Mutating a nanobody against YfaZ

The site on YfaZ, a protein from a gammaproteobacterium, poses a mixed chemical problem. Its strands set glycines and nonpolar side chains among acidic and basic ones, with loops alongside. A binder has to cover the nonpolar surface without stranding charges or hydrogen-bonding groups.

Target sequence: MKTQNNLKTFKAALITSVVSLASPFALQAAELELALSNETAAAELIVDSSSIASGGADLRLGLLFTEDDDYLTSAGLLVRGAAVGERPIAFGLGAVLYYGNVDGVDANVGALALGFGLKYVIPGNTPIGLGGEFFFAPDITSFGDTDQLLDFRLRAEIDVLPSATAFIGYRGINAELSGGGDYDIDENIHLGIRFQF

Starting nanobody: QVKLQESGGGLVQPGESLTLSCAVSVRISDILAMGWYRQAPGKQREMVASIYSDGRTYYLDSVKGRFTVSRDNTKNTVKLQMNSLKPEDTAIYYCNAKLGPFPGRGGYWGQGTQVTVSS

In silico complex, binder last:
Amino acid sequence: MKTQNNLKTFKAALITSVVSLASPFALQAAELELALSNETAAAELIVDSSSIASGGADLRLGLLFTEDDDYLTSAGLLVRGAAVGERPIAFGLGAVLYYGNVDGVDANVGALALGFGLKYVIPGNTPIGLGGEFFFAPDITSFGDTDQLLDFRLRAEIDVLPSATAFIGYRGINAELSGGGDYDIDENIHLGIRFQF
Amino acid sequence: QVKLQESGGGLVQPGESLTLSCAVSVRISDILAMGWYRQAPGKQREMVASIYSDGRTYYLDSVKGRFTVSRDNTKNTVKLQMNSLKPEDTAIYYCNAKLGPFPGRGGYWGQGTQVTVSS
Repeated sequence: MKTQNNLKTFKAALITSVVSLASPFALQAAELELALSNETAAAELIVDSSSIASGGADLRLGLLFTEDDDYLTSAGLLVRGAAVGERPIAFGLGAVLYYGNVDGVDANVGALALGFGLKYVIPGNTPIGLGGEFFFAPDITSFGDTDQLLDFRLRAEIDVLPSATAFIGYRGINAELSGGGDYDIDENIHLGIRFQF
Repeated sequence: QVKLQESGGGLVQPGESLTLSCAVSVRISDILAMGWYRQAPGKQREMVASIYSDGRTYYLDSVKGRFTVSRDNTKNTVKLQMNSLKPEDTAIYYCNAKLGPFPGRGGYWGQGTQVTVSS
């Protein structure tokens, strides 16, 4: 799959990818997240590793669009950690490959980031999940017009139906561009819902 | 794919016992928390018992001492032993699994199994 500087071609590929991920076969053993903020719309598909790869990892595919016509796609391999300690807390590690474009300066964003995640579940009749993740790509794993990428996310979530979870969160995505200066692809509070299939 | 299947429900007399079982399609050691919830007609769903990956358990006060949650990693199941059942324990019992640690891994629910305690 080649990604081009032609934005129309990439937007068509993103639309095609969303339709393909919604197919009945692609949605088996999967979760789909949809999130909106004042300036962004995002979708993520999470597939259980037992369907694709051995070893207890999840595959996460992401698409994000902004009002500035920026886009960011991502593919991550996220290793599930065992819950440890005296609280319902889990810790995990992952790697995420990013590709996208900042439209205003026509800068290609590319990065391979490593990171971690943490989730705590508050016990109760309606448990509340609190979680966060942090991914960072230094200069040596950044490419295209990107010298560095940071992707930070905090979430609070609650199951509203047996197959649906609502959440509110914050996501900050910052890219240091090769022409100098930082660019915030996302720095917004978002609301969303996750469906289980 | 994460699938949960409850079994073991039924109709019993007060004072009798039942064992509910929840089979999961992923390794239990990969699950942050497993729990049993129940919902009686006209009431909100409530947590009855939960068990975490380190073996810790938590119970609703009204069932503490009567119910015991446990897991069997070799059979990939979580069980709820319900002793000294009372009419107020009548409900649909659901198994729930919470996965982590990344956003995008939520909770999973089973279809439920009916427990009826009638005099």

Numbering is sequential along each chain and follows no antibody scheme. Every structure and every effect on binding described here comes from computation, not experiment. Each round mutates the template, meaning the best design so far, and is compared with it. Mutated positions always belong to the nanobody.

1. G to A at position 104, in CDR3, is predicted to impair binding. The glycine backbone hydrogen-bonds to target E33, whereas the mutant yields no reliable model of the complex. The loop may need glycine's flexibility or small size here, and the template keeps it.

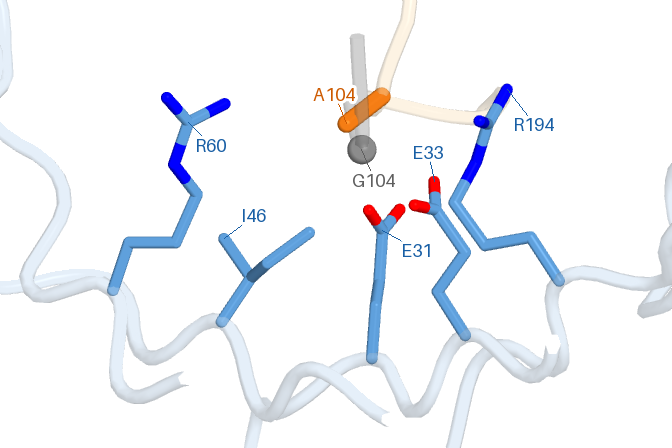
G to A at position 104 near target E31, E33 and R194, with the old side chain gray, the new one orange and target residues blue. The close-ups each come from a single predicted structure, whose polar contacts are dashed; the text counts only contacts that most of the models share.

2. With Y to I at position 52 in CDR2 and P to F at position 101 in CDR3, the nanobody is predicted to bind more weakly. In the template, Y52 rests on target P88, and P101 on target R80, A90 to G92 and L118. The mutant cannot be placed with confidence, and either mutation could be responsible. Neither is kept.

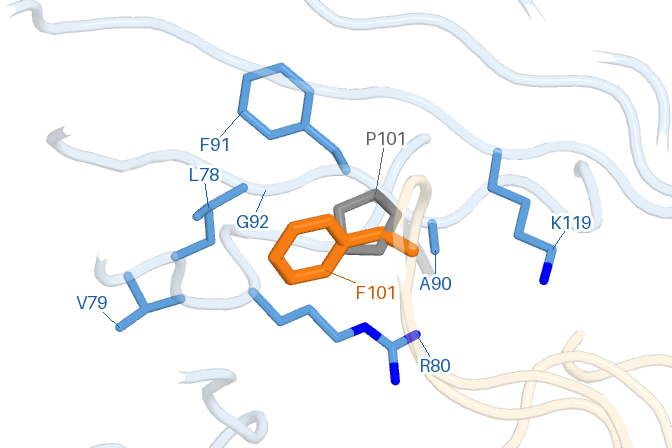
P to F at position 101, with target R80, A90, F91 and G92.

3. S to L at position 29, in CDR1, is predicted to leave binding about the same. Serine only grazes target A82. With leucine, the backbone hydrogen-bonds to that of target A83, but nanobody Y108 loses its hydrogen bond to target E31. Gain and loss may cancel, and serine stays.

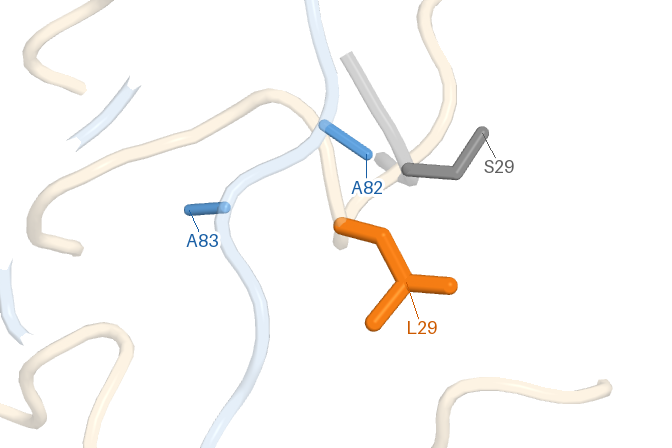
S to L at position 29, with target A82 and A83.

4. Together, D to E at position 30 in CDR1 and Y to V at position 108 in CDR3 are predicted to improve binding. D30 has no steady partner, while the longer glutamate just reaches target R80 and G81. Valine gives up tyrosine's hydrogen bond to target E31 and most of its contact with Q196. These contacts do not explain the gain, and neither mutation can be credited alone. Both enter the template.

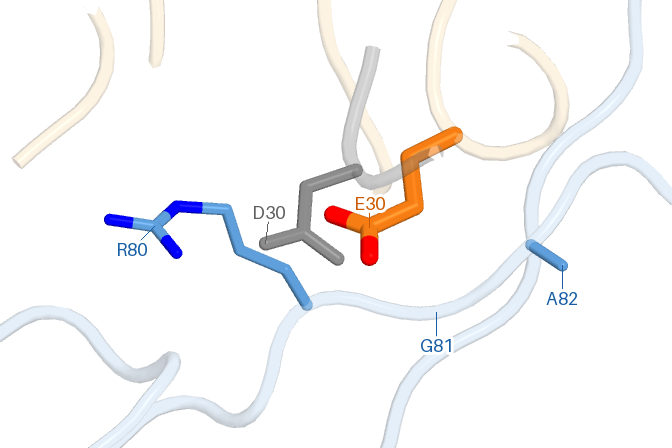
D to E at position 30, with target R80, G81 and A82.

5. Y to F at position 52 plus F to Y at position 102, in CDR3, is predicted to impair binding. Without its hydroxyl, residue 52 loses a hydrogen bond to the backbone of target G124. F102 lies on a patch formed by target L78, G92, L93, F116, G117, E133 and F135, but tyrosine shifts toward K119 and hydrogen-bonds to R155. Either disturbance could be costly, and the template stands.

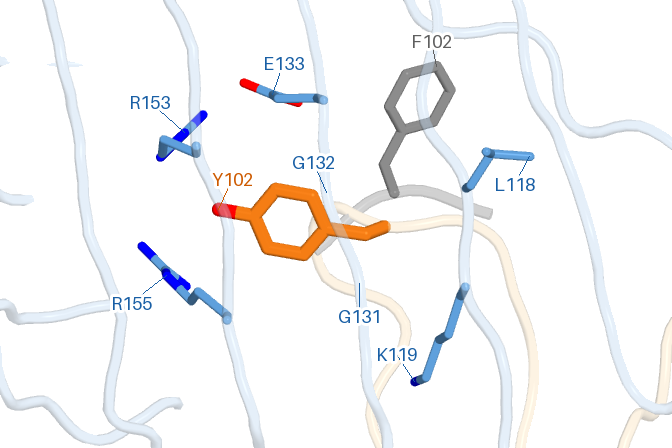
F to Y at position 102, with target K119, E133, R153 and R155.

6. After P to A at position 101, the design is predicted to bind more tightly. Alanine still touches target A90 and F91, and its backbone hydrogen-bonds to R80 and L118 instead of K119. Nanobody L32 also gains contact with target A83. Removing the proline ring frees a backbone NH and may let the loop settle better. The mutation is carried forward.

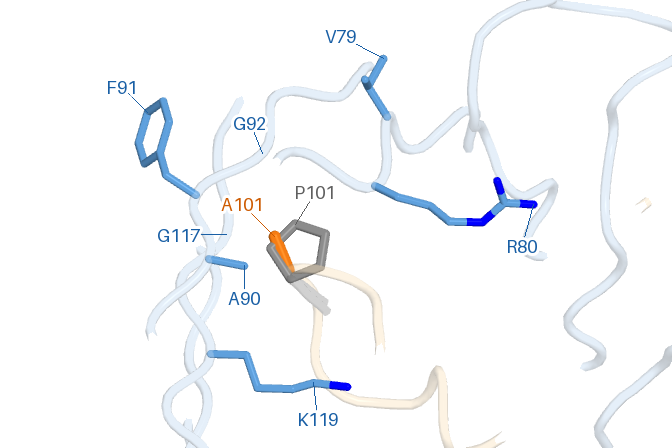
P to A at position 101, with target R80, A90, F91 and K119.

7. D to Q at position 54, in CDR2, is predicted to impair binding. Aspartate sits against target P88 and makes a backbone hydrogen bond with E86, while glutamine merely leans on E86. Hydrogen bonds from nanobody S29, Y52 and A101 also disappear, suggesting that the longer side chain unsettles the wider interface. D54 stays.

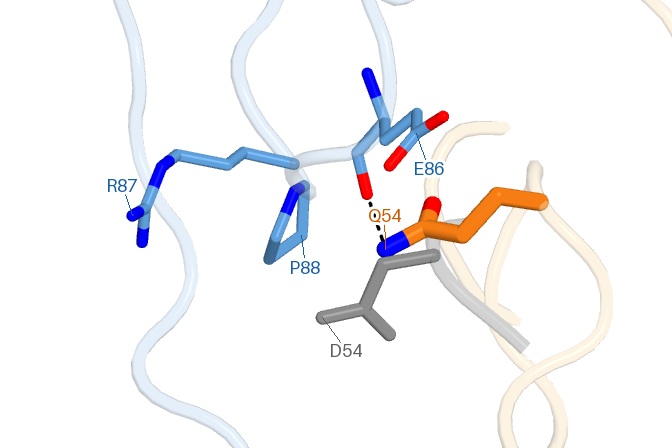
D to Q at position 54, with target E86, R87 and P88.

8. Combining S to N at position 53 in CDR2 with F to Y at position 102 is predicted to impair binding severely. Asparagine retains serine's hydrogen bond to the backbone of target R87. Tyrosine stays on the patch this time and hydrogen-bonds to the backbone of target G92, L93 and G94, but nanobody A101 and G107 lose hydrogen bonds. Fitting the hydroxyl may strain CDR3, though the two mutations are not separated here. Both are dropped.

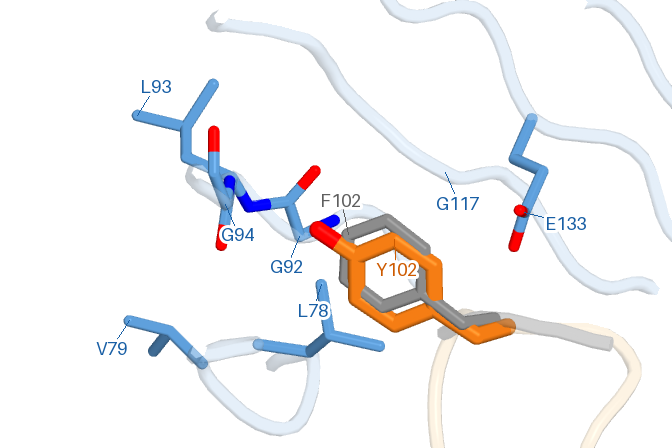
F to Y at position 102, with target L78, G92, L93 and G94.

9. With F to L at position 102, the nanobody is predicted to bind far more weakly. Leucine abandons the patch and touches target K119 and G131 instead, while nanobody S29, L32 and A101 lose contacts. Being nonpolar is apparently not enough: a flat ring probably fits the surface over the target's glycines better. F102 is retained.

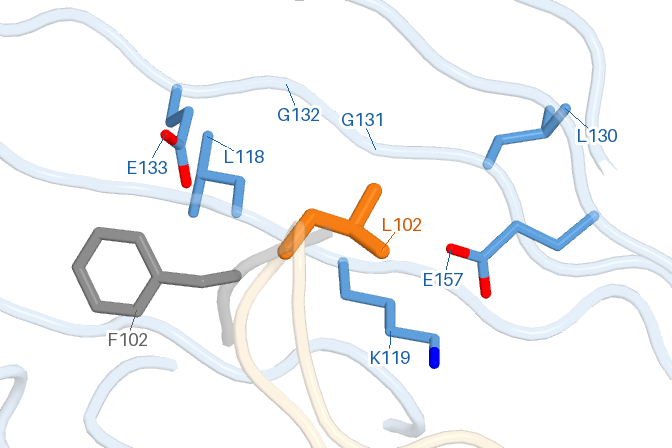
F to L at position 102, with target K119, G131 and E133.

10. L to Q at position 99, in CDR3, is predicted to have little effect on binding. Leucine's backbone hydrogen-bonds to target K119. In the mutant, neighboring G100 takes over that bond, and glutamine lies against target R80. Other small gains and losses seem to balance, and leucine stays.

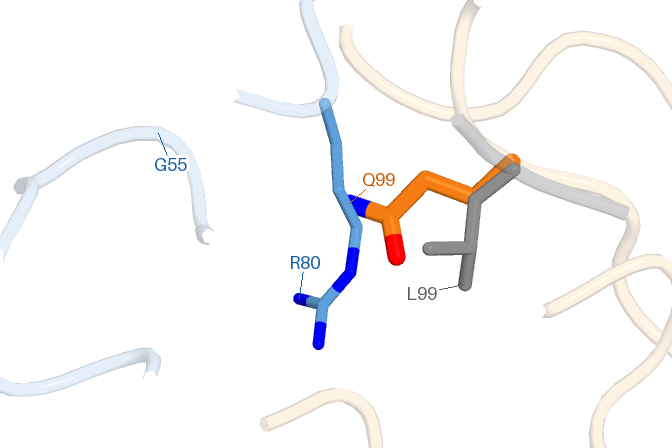
L to Q at position 99, with target G55 and R80.

11. G to A at position 100, in CDR3, is predicted to improve binding. Glycine only brushes the target, whereas alanine contacts target A82 and makes a backbone hydrogen bond with G81. Nanobody S53 gains a hydrogen bond to target E86, and A101 trades several contacts for packing against target R80. The methyl group may both fill space and steady the loop. This design becomes the template.

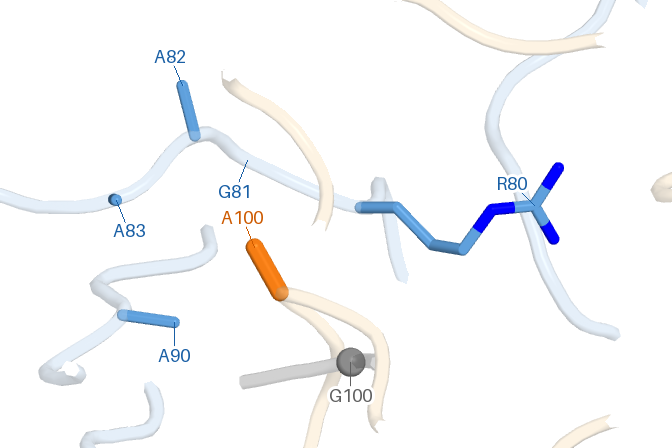
G to A at position 100, with target R80, G81 and A82.

12. On its own, S to N at position 53 is predicted to impair binding. Serine now hydrogen-bonds to the backbone of both target E86 and R87. Asparagine holds only R87, and nanobody D54 comes away from target P88. The compact hydroxyl seems to suit this loop better, so it remains.

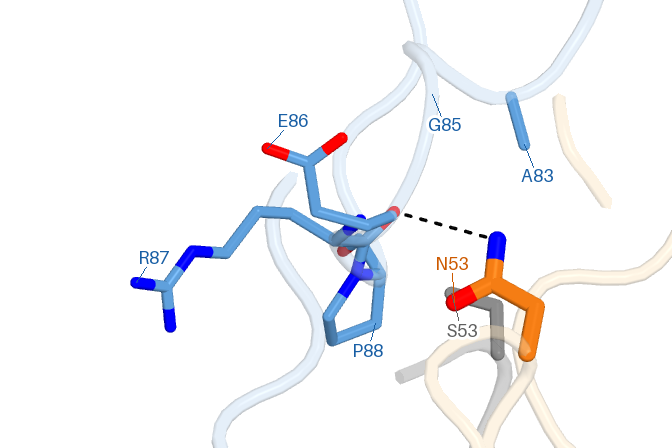
S to N at position 53, with target E86, R87 and P88.

13. Y to F at position 52 yields a design predicted to bind much more weakly. The ring keeps target P123 but slides from P88 toward V121 and P127, and the hydrogen bond to G124 is lost. Since only the hydroxyl is removed, that group probably anchors the ring. Y52 stays.

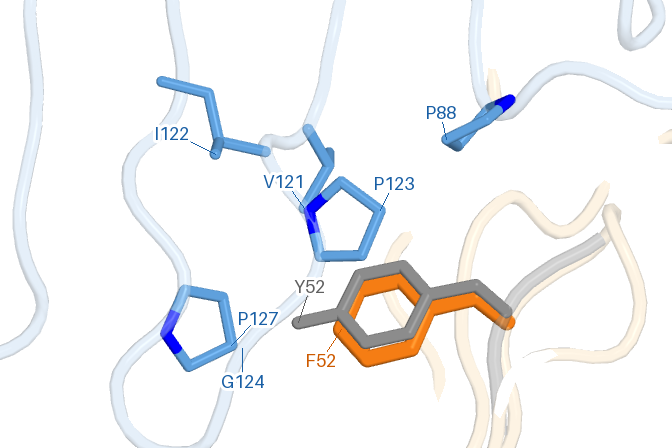
Y to F at position 52, with target P88, P123, G124 and P127.

14. Y to F at position 58, in CDR2, is predicted to impair binding. Both rings lie against target P123, G124 and N125, and nanobody G104 even gains a hydrogen bond to target E157. The contacts offer no explanation for the decline. The template is unchanged.

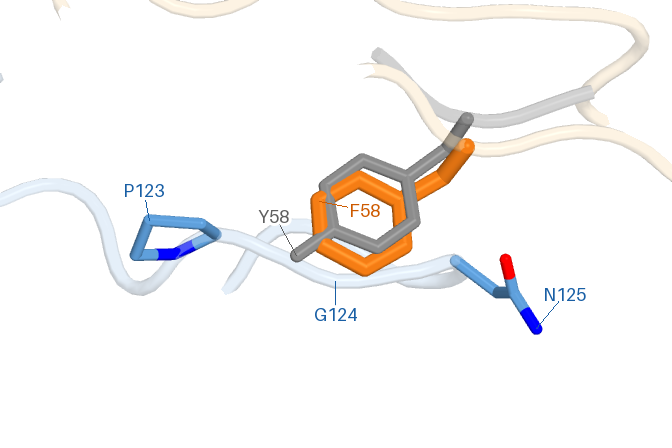
Y to F at position 58, with target P123, G124 and N125.

15. G to T at position 106, in CDR3, is predicted to impair binding sharply. The backbone hydrogen bond to target E31 survives, and threonine adds bonds to T165 and R194 and contact with Q196. However, nanobody P103 loses target R155. A branched residue may distort the loop by more than its new contacts repay, and glycine is kept.

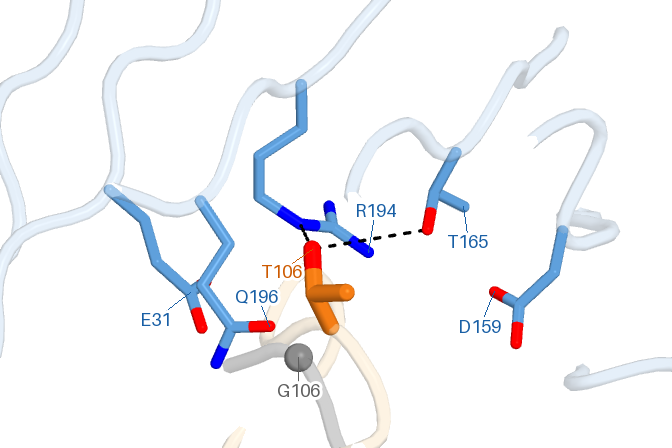
G to T at position 106, with target E31, T165, R194 and Q196.

16. With F to Y at position 102 as its only mutation, the design is predicted to bind far more weakly. The ring leaves target L78, F116 and F135 and hydrogen-bonds to the backbone of G132, while nanobody P103 loses target G131 and R155. Across the tyrosine variants, the hydroxyl seems hard to accommodate without moving the ring or disturbing its neighbors. F102 remains.

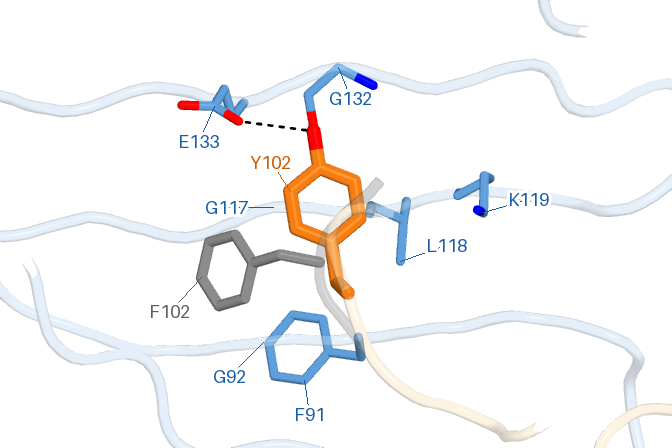
F to Y at position 102, with target G117, K119, G132 and E133.

17. Y to F at position 52 with F to Y at position 102, now on the current template, is predicted to impair binding greatly. F52 loses the bond to target G124, and Y102 again leaves target L78, F116 and F135. Nanobody L32 and L99 also lose target K119. Neither mutation compensates for the other, and both are discarded.

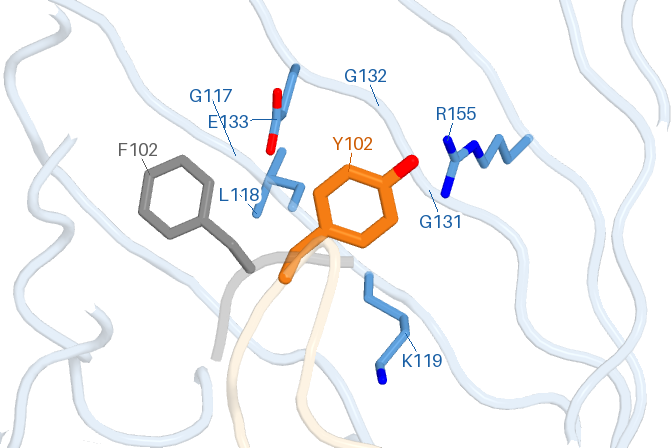
F to Y at position 102, with target K119, G131, G132 and E133.

18. Given D to N at position 54 and L to Q at position 99, the nanobody is predicted to bind much more weakly. Asparagine preserves aspartate's contacts with target E86 and P88, but Q99 loses the bond to target K119. Nanobody S53, R56 and A101 lose contacts too. The near-neutral result in round 10 hints that losing the charge at 54 matters, but the template has since changed, so the cause is uncertain. The pair is not adopted.

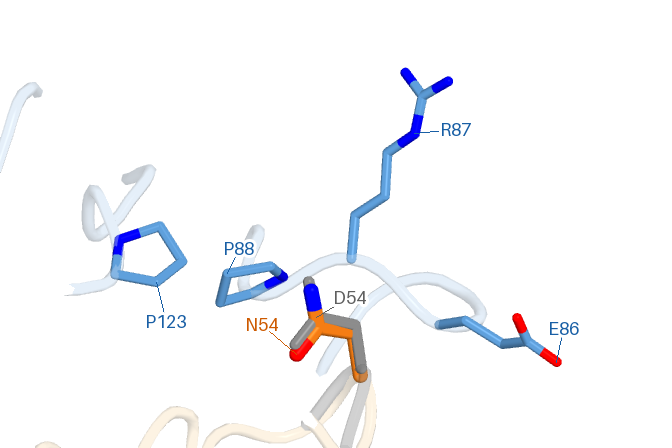
D to N at position 54, with target E86, R87 and P88.

The best design is the template from round 11, which carries D to E at position 30, G to A at position 100, P to A at position 101 and Y to V at position 108. It is confidently modelled and is predicted to bind far more tightly than the starting nanobody.

Final nanobody: QVKLQESGGGLVQPGESLTLSCAVSVRISEILAMGWYRQAPGKQREMVASIYSDGRTYYLDSVKGRFTVSRDNTKNTVKLQMNSLKPEDTAIYYCNAKLAAFPGRGGVWGQGTQVTVSS

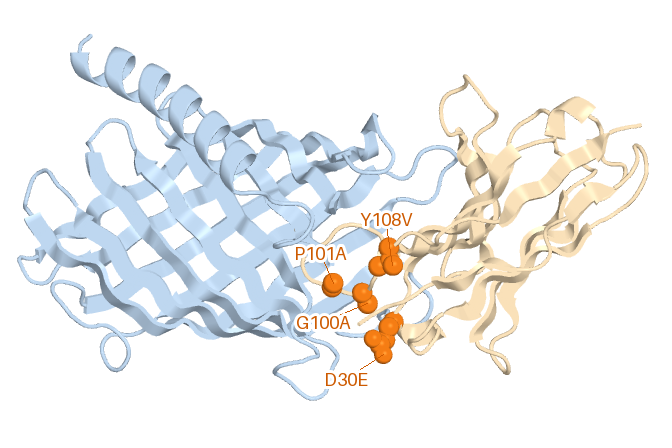
The whole final complex, with the target pale blue, the nanobody pale orange and the side chains that differ from the start as orange spheres.

For this target, the predictions favor phenylalanine at nanobody position 102, lying on the patch around target L78, G92, F116 and F135. They favor alanines at 100 and 101 beside target R80 to A82, and glycines at 104 and 106. In CDR2, they favor tyrosines at 52 and 58 along target P123 to N125, with short, polar S53 and D54 against target E86 to P88. E30 and V108 are supported only as a pair.

Other contacts persist from start to finish but are not tested by mutation. Nanobody L32 supplies nonpolar packing around target P88 to A90, K98 forms a salt bridge with target D159, and R105 forms salt bridges with target E31 and D58.

The predictions argue against tyrosine or leucine at 102, removing the hydroxyl at 52 or 58, and larger side chains at 53, 54, 104 or 106. Extra hydrogen bonds are not enough here, since several designs that add them are predicted to bind more weakly.